# Binding a carbohydrate binding domain-containing protein from Aneurinibacillus migulanus

The surface this binder covers consists mostly of β-strands, rich in leucine and phenylalanine, with a short helix beside them. It belongs to a carbohydrate binding domain-containing protein from Aneurinibacillus migulanus, and the binder is an 83-residue miniprotein. All structures and outcomes here come from a structural model: plausible predictions, never verified by measurement.

Target sequence: MSKKYKSKTSLTKSKKIKISQVNRIRNGGFENSTLSPWIPRGGGPGQILLTTTNPHSGLQAVRIAALPNQNLSITQRTLLLRTGRIYQVDFWVRRITAATTGFLRIRLGPLFLNLPIELIPLSTYRQFTIGFSVPRSGGLRFVTRELEVRVISTTNLTDIVIDDVSLSL

Starting binder: MRVRITDAVNLPPETRRRALEAARLAAERIEANGSPENSRFRFEIGDGQEFHVVKLSPDELSVAFEDPEGRMRVVFVEVDWDA

Computed backbone of the complex, before any changes:
């Protein structure tokens, strides 16, 4: 029997890479038919939505368009985290709008940081990796935390697309 | 005043030193000017490497920089004003 069929290796291009390591959030790739388990917060209709336009990987990403002086976010409760460890939040983000006056806040439980929108390139994706401590609280060895991705607009509209969010060791 | 990276982040020694230098420079400006939270600072340190510092709280900064593969790394830095 001949084994000279073309290898499926031609299909290794552009498929969403599955991380074998345990990811502590769900639907970070935004490939589900809804945002669940992400909970959208703030804003009005159409300001937080799944988009098929230029995702980083796969078929979909989340778009968050915060009007001037508006804060919008998506949040989810993580799976179990080991206390006394540093977890990495990793994500890809691109900017739709030219204005750079706002911030992208990443929060894990009580810890947060604000990224100036100017660090997010227009139209092309940039990867960010942020280490968050999960300290031992009340002696617990395992906890869950709220992970929040918040767009904070000041004087200008901030319209960004986020994809491939993960939380792992 | 002293600065330290509060996370156990595995950084190349020179990158760590430069990130701390950027944090110290930002802390000096914050102290001199009374800079409010979310103040932004940009420094070039070494061979043109850019560091972006944001004041997060009275005692905490973030420092963002690009690694050789184009990924933005972001670390937390604690400021001890009394040291």
């Amino acid at each position: 029997m001949s084994k000279k069929y073309k290898s499926k290796t031609s299909l290794t291009k552009s498929k969403k890479i599955k991380i074998s390591q345990v990811n502590r959030i769900r639907n970070g790739g935004f490939e589900n038919s809804t945002l669940s388990p992400w909970i959208p917060r703030g804003g009005g209709p159409g300001q937080i939505l799944l988009t098929t336009t230029n995702p980083h990987s796969g078929l979909q990403a989340v778009r968050i368009a915060a009007l001037p002086n508006q804060n919008l976010s998506i949040t989810q409760r993580t799976l179990l985290l080991r206390t006394g460890r540093i977890y990495q939040v990793d994500f890809w983000v691109r900017r739709i709008t030219a204005a750079t006056t706002g911030f992208l806040r990443i929060r894990l439980g009580p810890l947060f940081l604000n990224l100036p929108i100017e660090l997010i390139p227009l139209s092309t994706y940039r990867q960010f990796t942020i280490g968050f401590s999960v300290p031992r609280s009340g002696g617990l060895r395992f906890v869950t935390r709220e992970l929040e991705v918040r767009v904070i607009s000041t004087t200008n509209l901030t319209d960004i697309v986020i994809d491939d969010v993960s939380l792992s060791l | 005043m002293r600065v330290r990276i509060t996370d156990a982040v595995n950084l190349p020694p020179e990158t760590r030193r430069r990130a701390l230098e950027a944090a110290r420079l930002a802390a000096e400006r914050i102290e001199a000017n009374g800079s409010p939270e979310n103040s932004r600072f940009r420094f070039e340190i070494g061979d043109g490497q850019e560091f972006h510092v944001v004041k997060l709280s009275p005692d905490e900064l973030s420092v963002a920089f690009e690694d050789p593969e184009g990924r933005m790394r972001v670390v937390f830095v604690e400021v001890d004003w009394d040291a």

Each mutant is made from the best design so far, called the baseline, and compared with it. All mutations are in the binder.

## The binder's sheet

What happens with N38D, in strand 2? The mutant ranks far lower. The binder's Asn38 rests against the target's Phe103 and hydrogen-bonds to its Asn114, but with aspartate the model cannot place the binder reliably. Aspartate is similar in size, so its charge or its lack of a hydrogen-bond donor may be responsible.

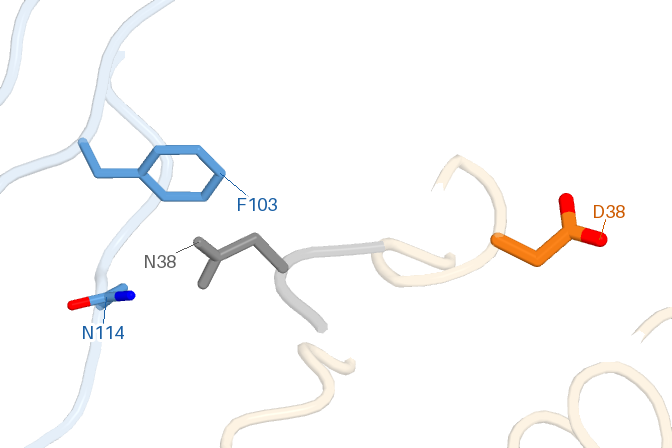
N38D, laid onto the earlier design's pose, near target Phe103 and Asn114, with the old side chain gray, the new one orange and target residues blue. In every panel, a dashed line is a polar contact in that particular model; the discussion ignores those that don't recur across predictions.

How do E66P and R71Y, in strands 4 and 5, fare together? The ranking hardly moves, and neither is kept. Proline gives up the salt bridge from binder Glu66 to target Arg126, while tyrosine lies against target Gln127 and Thr129, as arginine did. The bridge seems dispensable, although the mutations could offset each other.

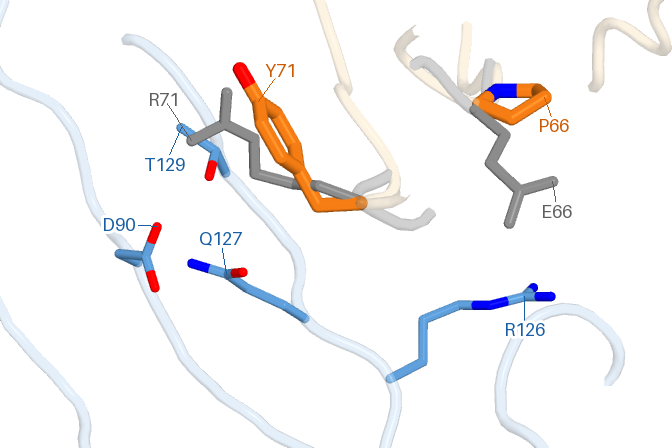
R71Y and E66P with target Asp90, Arg126, Gln127 and Thr129.

What does R40K do in strand 2? It ranks higher and becomes the baseline. Like arginine, lysine packs against the target's Phe103 and Pro116 and forms a salt bridge with its Glu118. Arginine's hydrogen bonds to the backbone of target Thr100, Thr101 and Gly102 disappear, and binder Asp7 now meets target Gly131. The contacts do not clearly explain the gain, but a slimmer positive side chain may fit more easily.

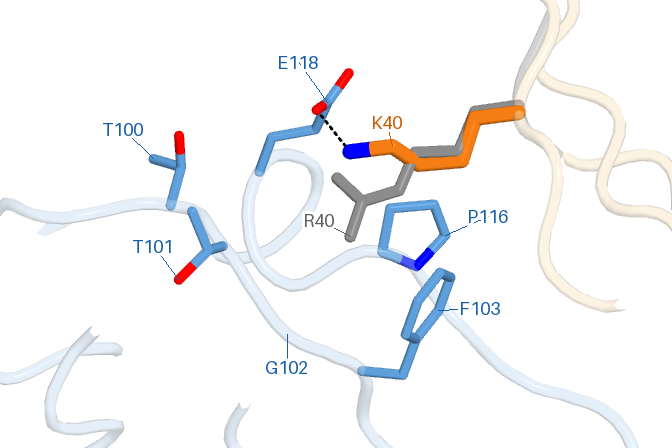
R40K with target Thr100, Thr101, Gly102, Phe103, Pro116 and Glu118.

What follows from pairing V74E with F76L in strand 5? The result is a large predicted loss. Binder Val74 touches target Leu113, Leu115 and Ile130 and pairs backbone to backbone with Thr129; glutamate retains only the leucines. Binder Phe76 covers target Phe112, Leu113 and Phe132, whereas leucine reaches only Leu113. New contacts elsewhere do not compensate. Charge on a hydrophobic patch and reduced packing are both likely costs, but their shares cannot be separated.

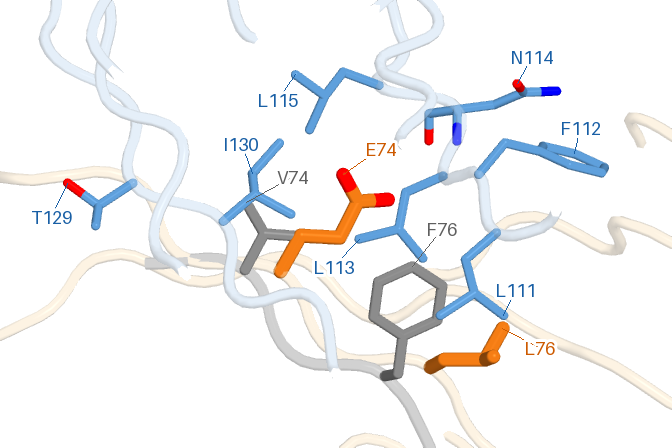
V74E and F76L with target Leu111 through Leu115, Thr129 and Ile130.

## The first loop and strand 5

Does N10D, in a loop, make a difference? The mutant ranks about level with the baseline and is set aside. Neither side chain has a lasting contact with the target, which probably explains the tolerance. Binder Asp7 leaves target Gly131 at no evident cost.

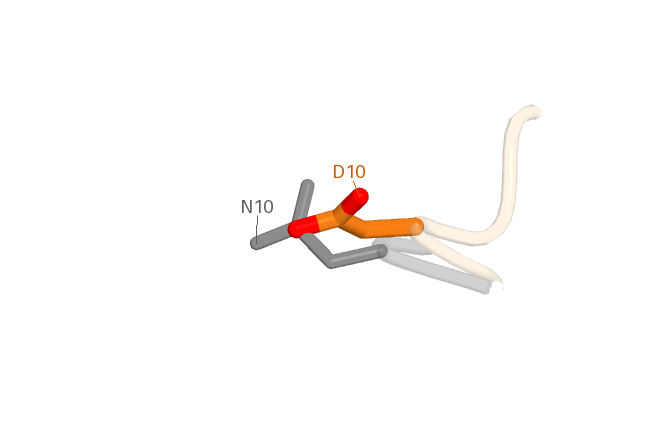
N10D, with no target residue close enough to be drawn.

What is the effect of F76V on its own? It ranks lower. Valine keeps the target's Leu113 but misses its Phe112 and Phe132, and binder Ser62 also loses touch with Leu113. Valine is probably too short to cover this aromatic patch.

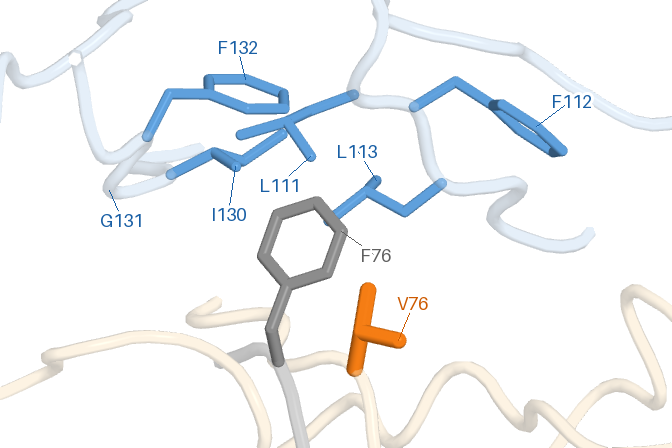
F76V with target Leu111, Phe112, Leu113, Ile130, Gly131 and Phe132.

## Strands 2 and 4

How does K40N compare with the baseline? It brings a large predicted loss. Asparagine still touches the target's Pro116, but the packing on Phe103 and the salt bridge to Glu118 are gone. A short, neutral side chain apparently supplies neither the reach nor the charge this site favors.

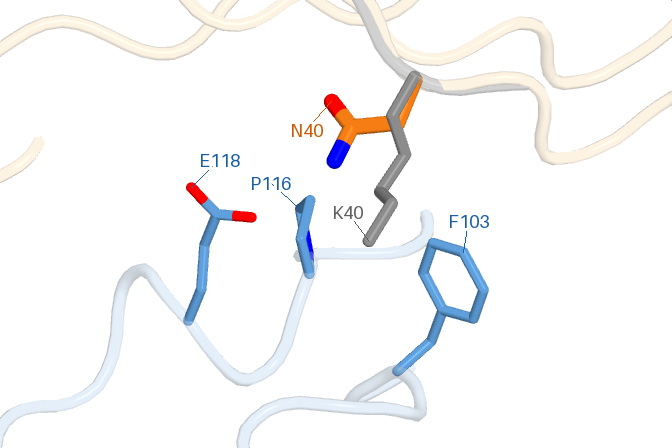
K40N with target Phe103, Pro116 and Glu118.

And K40Y, at the same position? This mutant ranks lower, though by less than the asparagine one. Tyrosine likewise keeps only the target's Pro116, and binder Val54 loses its contact with target Phe103. Bulk seems no substitute for a flexible chain ending in a positive charge.

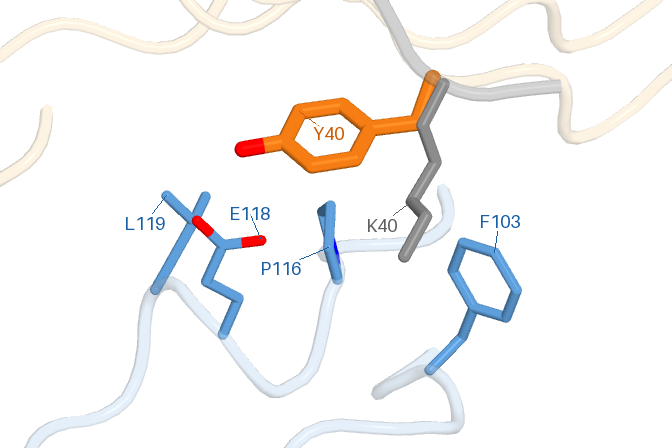
K40Y with target Phe103, Pro116, Glu118 and Leu119.

What about S62K, in strand 4? The design falls far down the ranking. The binder's small Ser62 sits against the target's Leu113, and with lysine no dependable binding arrangement emerges. There may be no room for a long, charged side chain between the two surfaces.

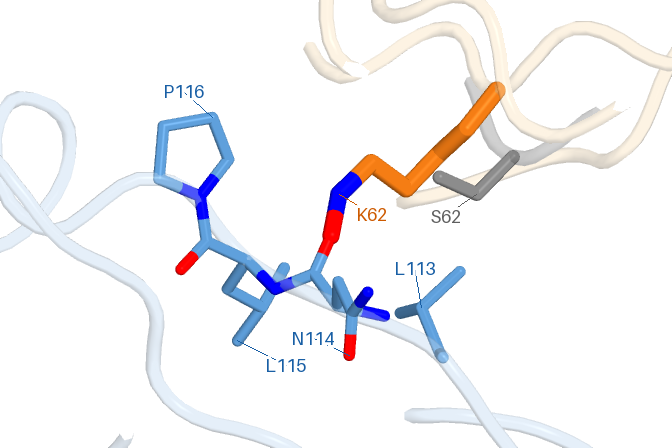
S62K with target Leu113, Asn114, Leu115 and Pro116.

How does N38I fare, back in strand 2? The predicted loss is large. Isoleucine holds neither of asparagine's target partners, Phe103 and Asn114, and binder Val54 also parts from Phe103. Taken with the aspartate mutant, this suggests that the position favors a neutral amide able to hydrogen-bond.

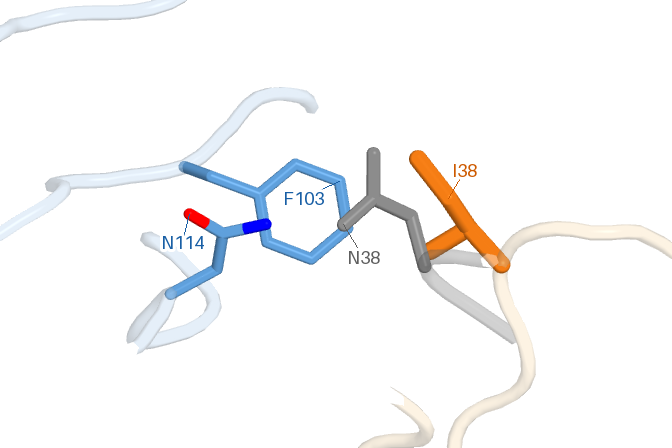
N38I with target Phe103 and Asn114.

## The loops and neighboring strands

What comes of D7Y in the first loop together with E66Y in strand 4? The pair ranks far lower. Binder Tyr7 extends aspartate's contact with target Gly131 to Ile86, Leu111 and Ser133. Binder Tyr66 replaces the salt bridge to target Arg126 with a hydrogen bond and packing. The contacts do not explain the loss, and neither mutation can be singled out, but touching more of the target clearly need not improve the prediction.

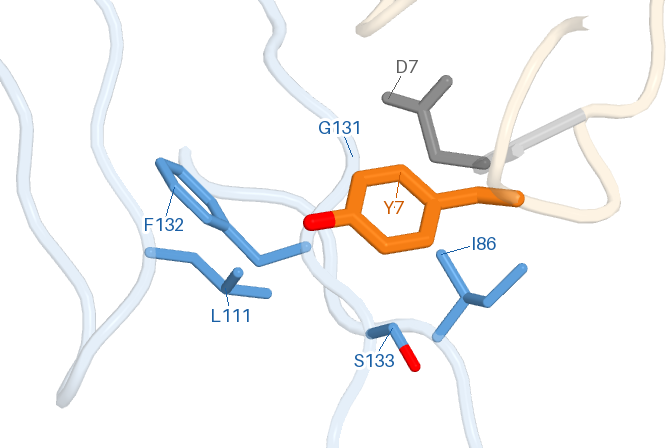
D7Y with target Ile86, Leu111, Gly131, Phe132 and Ser133.

Where does V9R, in that loop, rank when combined with E60R in strand 4? It ranks higher, and both mutations join R40K in the baseline. Binder Val9 only grazed target Gln88, while Arg9 lies against target Ile86. Binder Glu60 had no regular partner, and Arg60 brushes target Leu111 and Phe112. Meanwhile, binder Asp7 shifts from target Gly131 to Ser133, where it packs and hydrogen-bonds. Longer reach or a better seated loop may help, but neither mutation can take the credit alone.

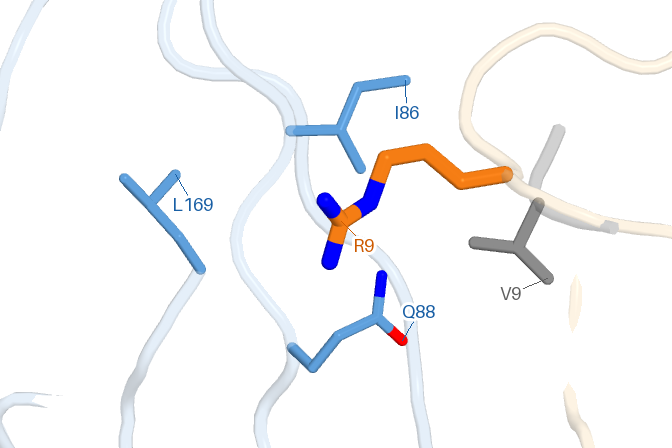
V9R with target Ile86, Gln88 and Leu169.

What does S62V do to this baseline? It gives a predicted loss. Valine touches the target's Leu113, as serine does, but binder Leu56 loses target Asn114, and binder Asp7 trades target Ser133 for Ile86. Even modest extra bulk may shift the binder, in keeping with the lysine result.

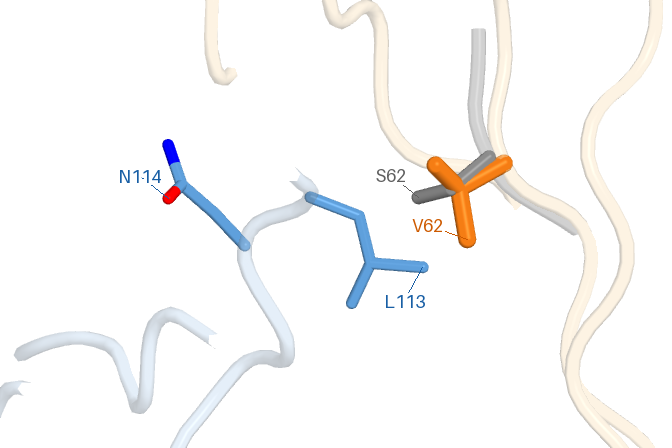
S62V with target Leu113 and Asn114.

Does S35A, in another loop, change the ranking? Hardly at all, so the baseline stays. Neither serine nor alanine engages the target consistently. Binder Asp7 gains a hydrogen bond to the backbone of target Ser133, with no apparent benefit.

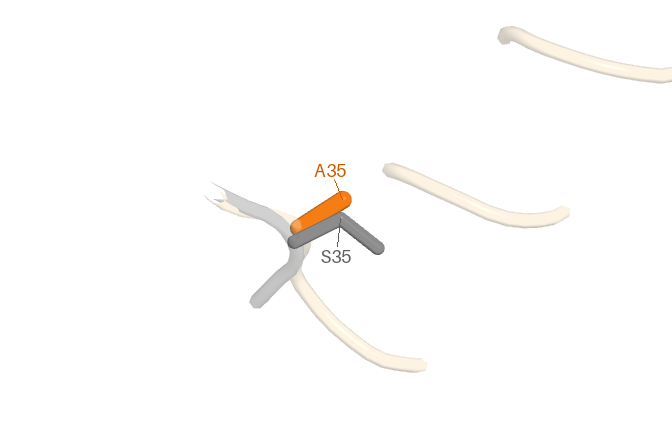
S35A, with no target residue near enough to be shown.

How do D7S and F76I do together? They show neither a clear predicted gain nor a loss, and are not carried forward. Binder Ser7 touches target Gly131 instead of bonding to Ser133. Binder Ile76 gives up target Phe112 and Leu113 but keeps Phe132, which valine and leucine both lost. That contact may be the one that matters most here, though the accompanying D7S leaves this uncertain.

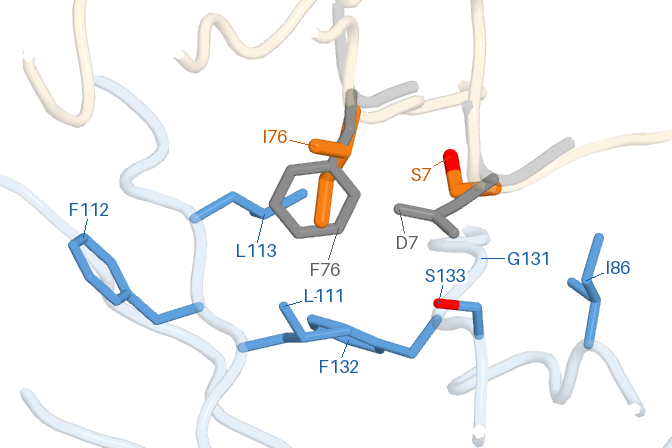
F76I and D7S with target Ile86, Leu111, Phe112, Leu113, Gly131, Phe132 and Ser133.

## The complete interface

The best design carries V9R, R40K and E60R. It ranks far higher than the start, and the model is confident in its interface.

Final binder: MRVRITDARNLPPETRRRALEAARLAAERIEANGSPENSKFRFEIGDGQEFHVVKLSPDRLSVAFEDPEGRMRVVFVEVDWDA

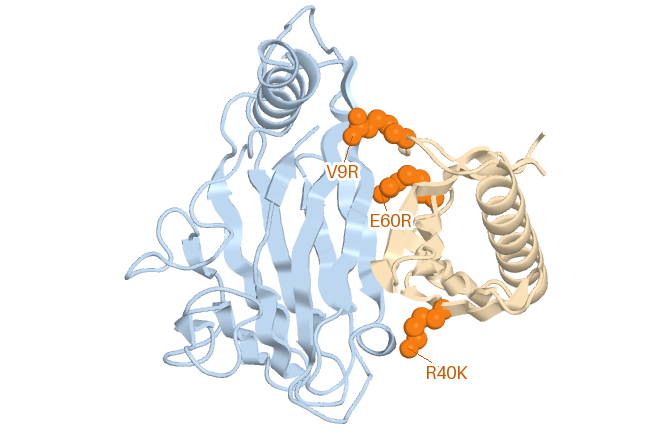
The whole final complex, with the target pale blue, the binder pale orange and side chains that differ from the start as orange spheres.

## What this target wants from a binder

The predictions favor a binder strand that pairs with the target's backbone at Gln127 and Thr129, as binder Met72 and Val74 do. Hydrophobic side chains should cover the adjoining patch: valine at binder position 74 against target Leu113, Leu115 and Ile130, and phenylalanine at 76 reaching target Phe132. Isoleucine may also serve at 76.

Around the target's Phe103, the predictions favor asparagine at binder position 38, bonded to target Asn114, and a long positive side chain at 40, preferably lysine, facing target Glu118. Binder position 62 does best with a small serine against target Leu113. Arginines at binder positions 9 and 60 are favored as a pair, while 10 and 35 tolerate the mutations tried.

The predictions argue against aspartate or isoleucine at binder position 38, neutral side chains at 40, larger ones at 62 and valine at 76. They also disfavor the combinations V74E with F76L and D7Y with E66Y.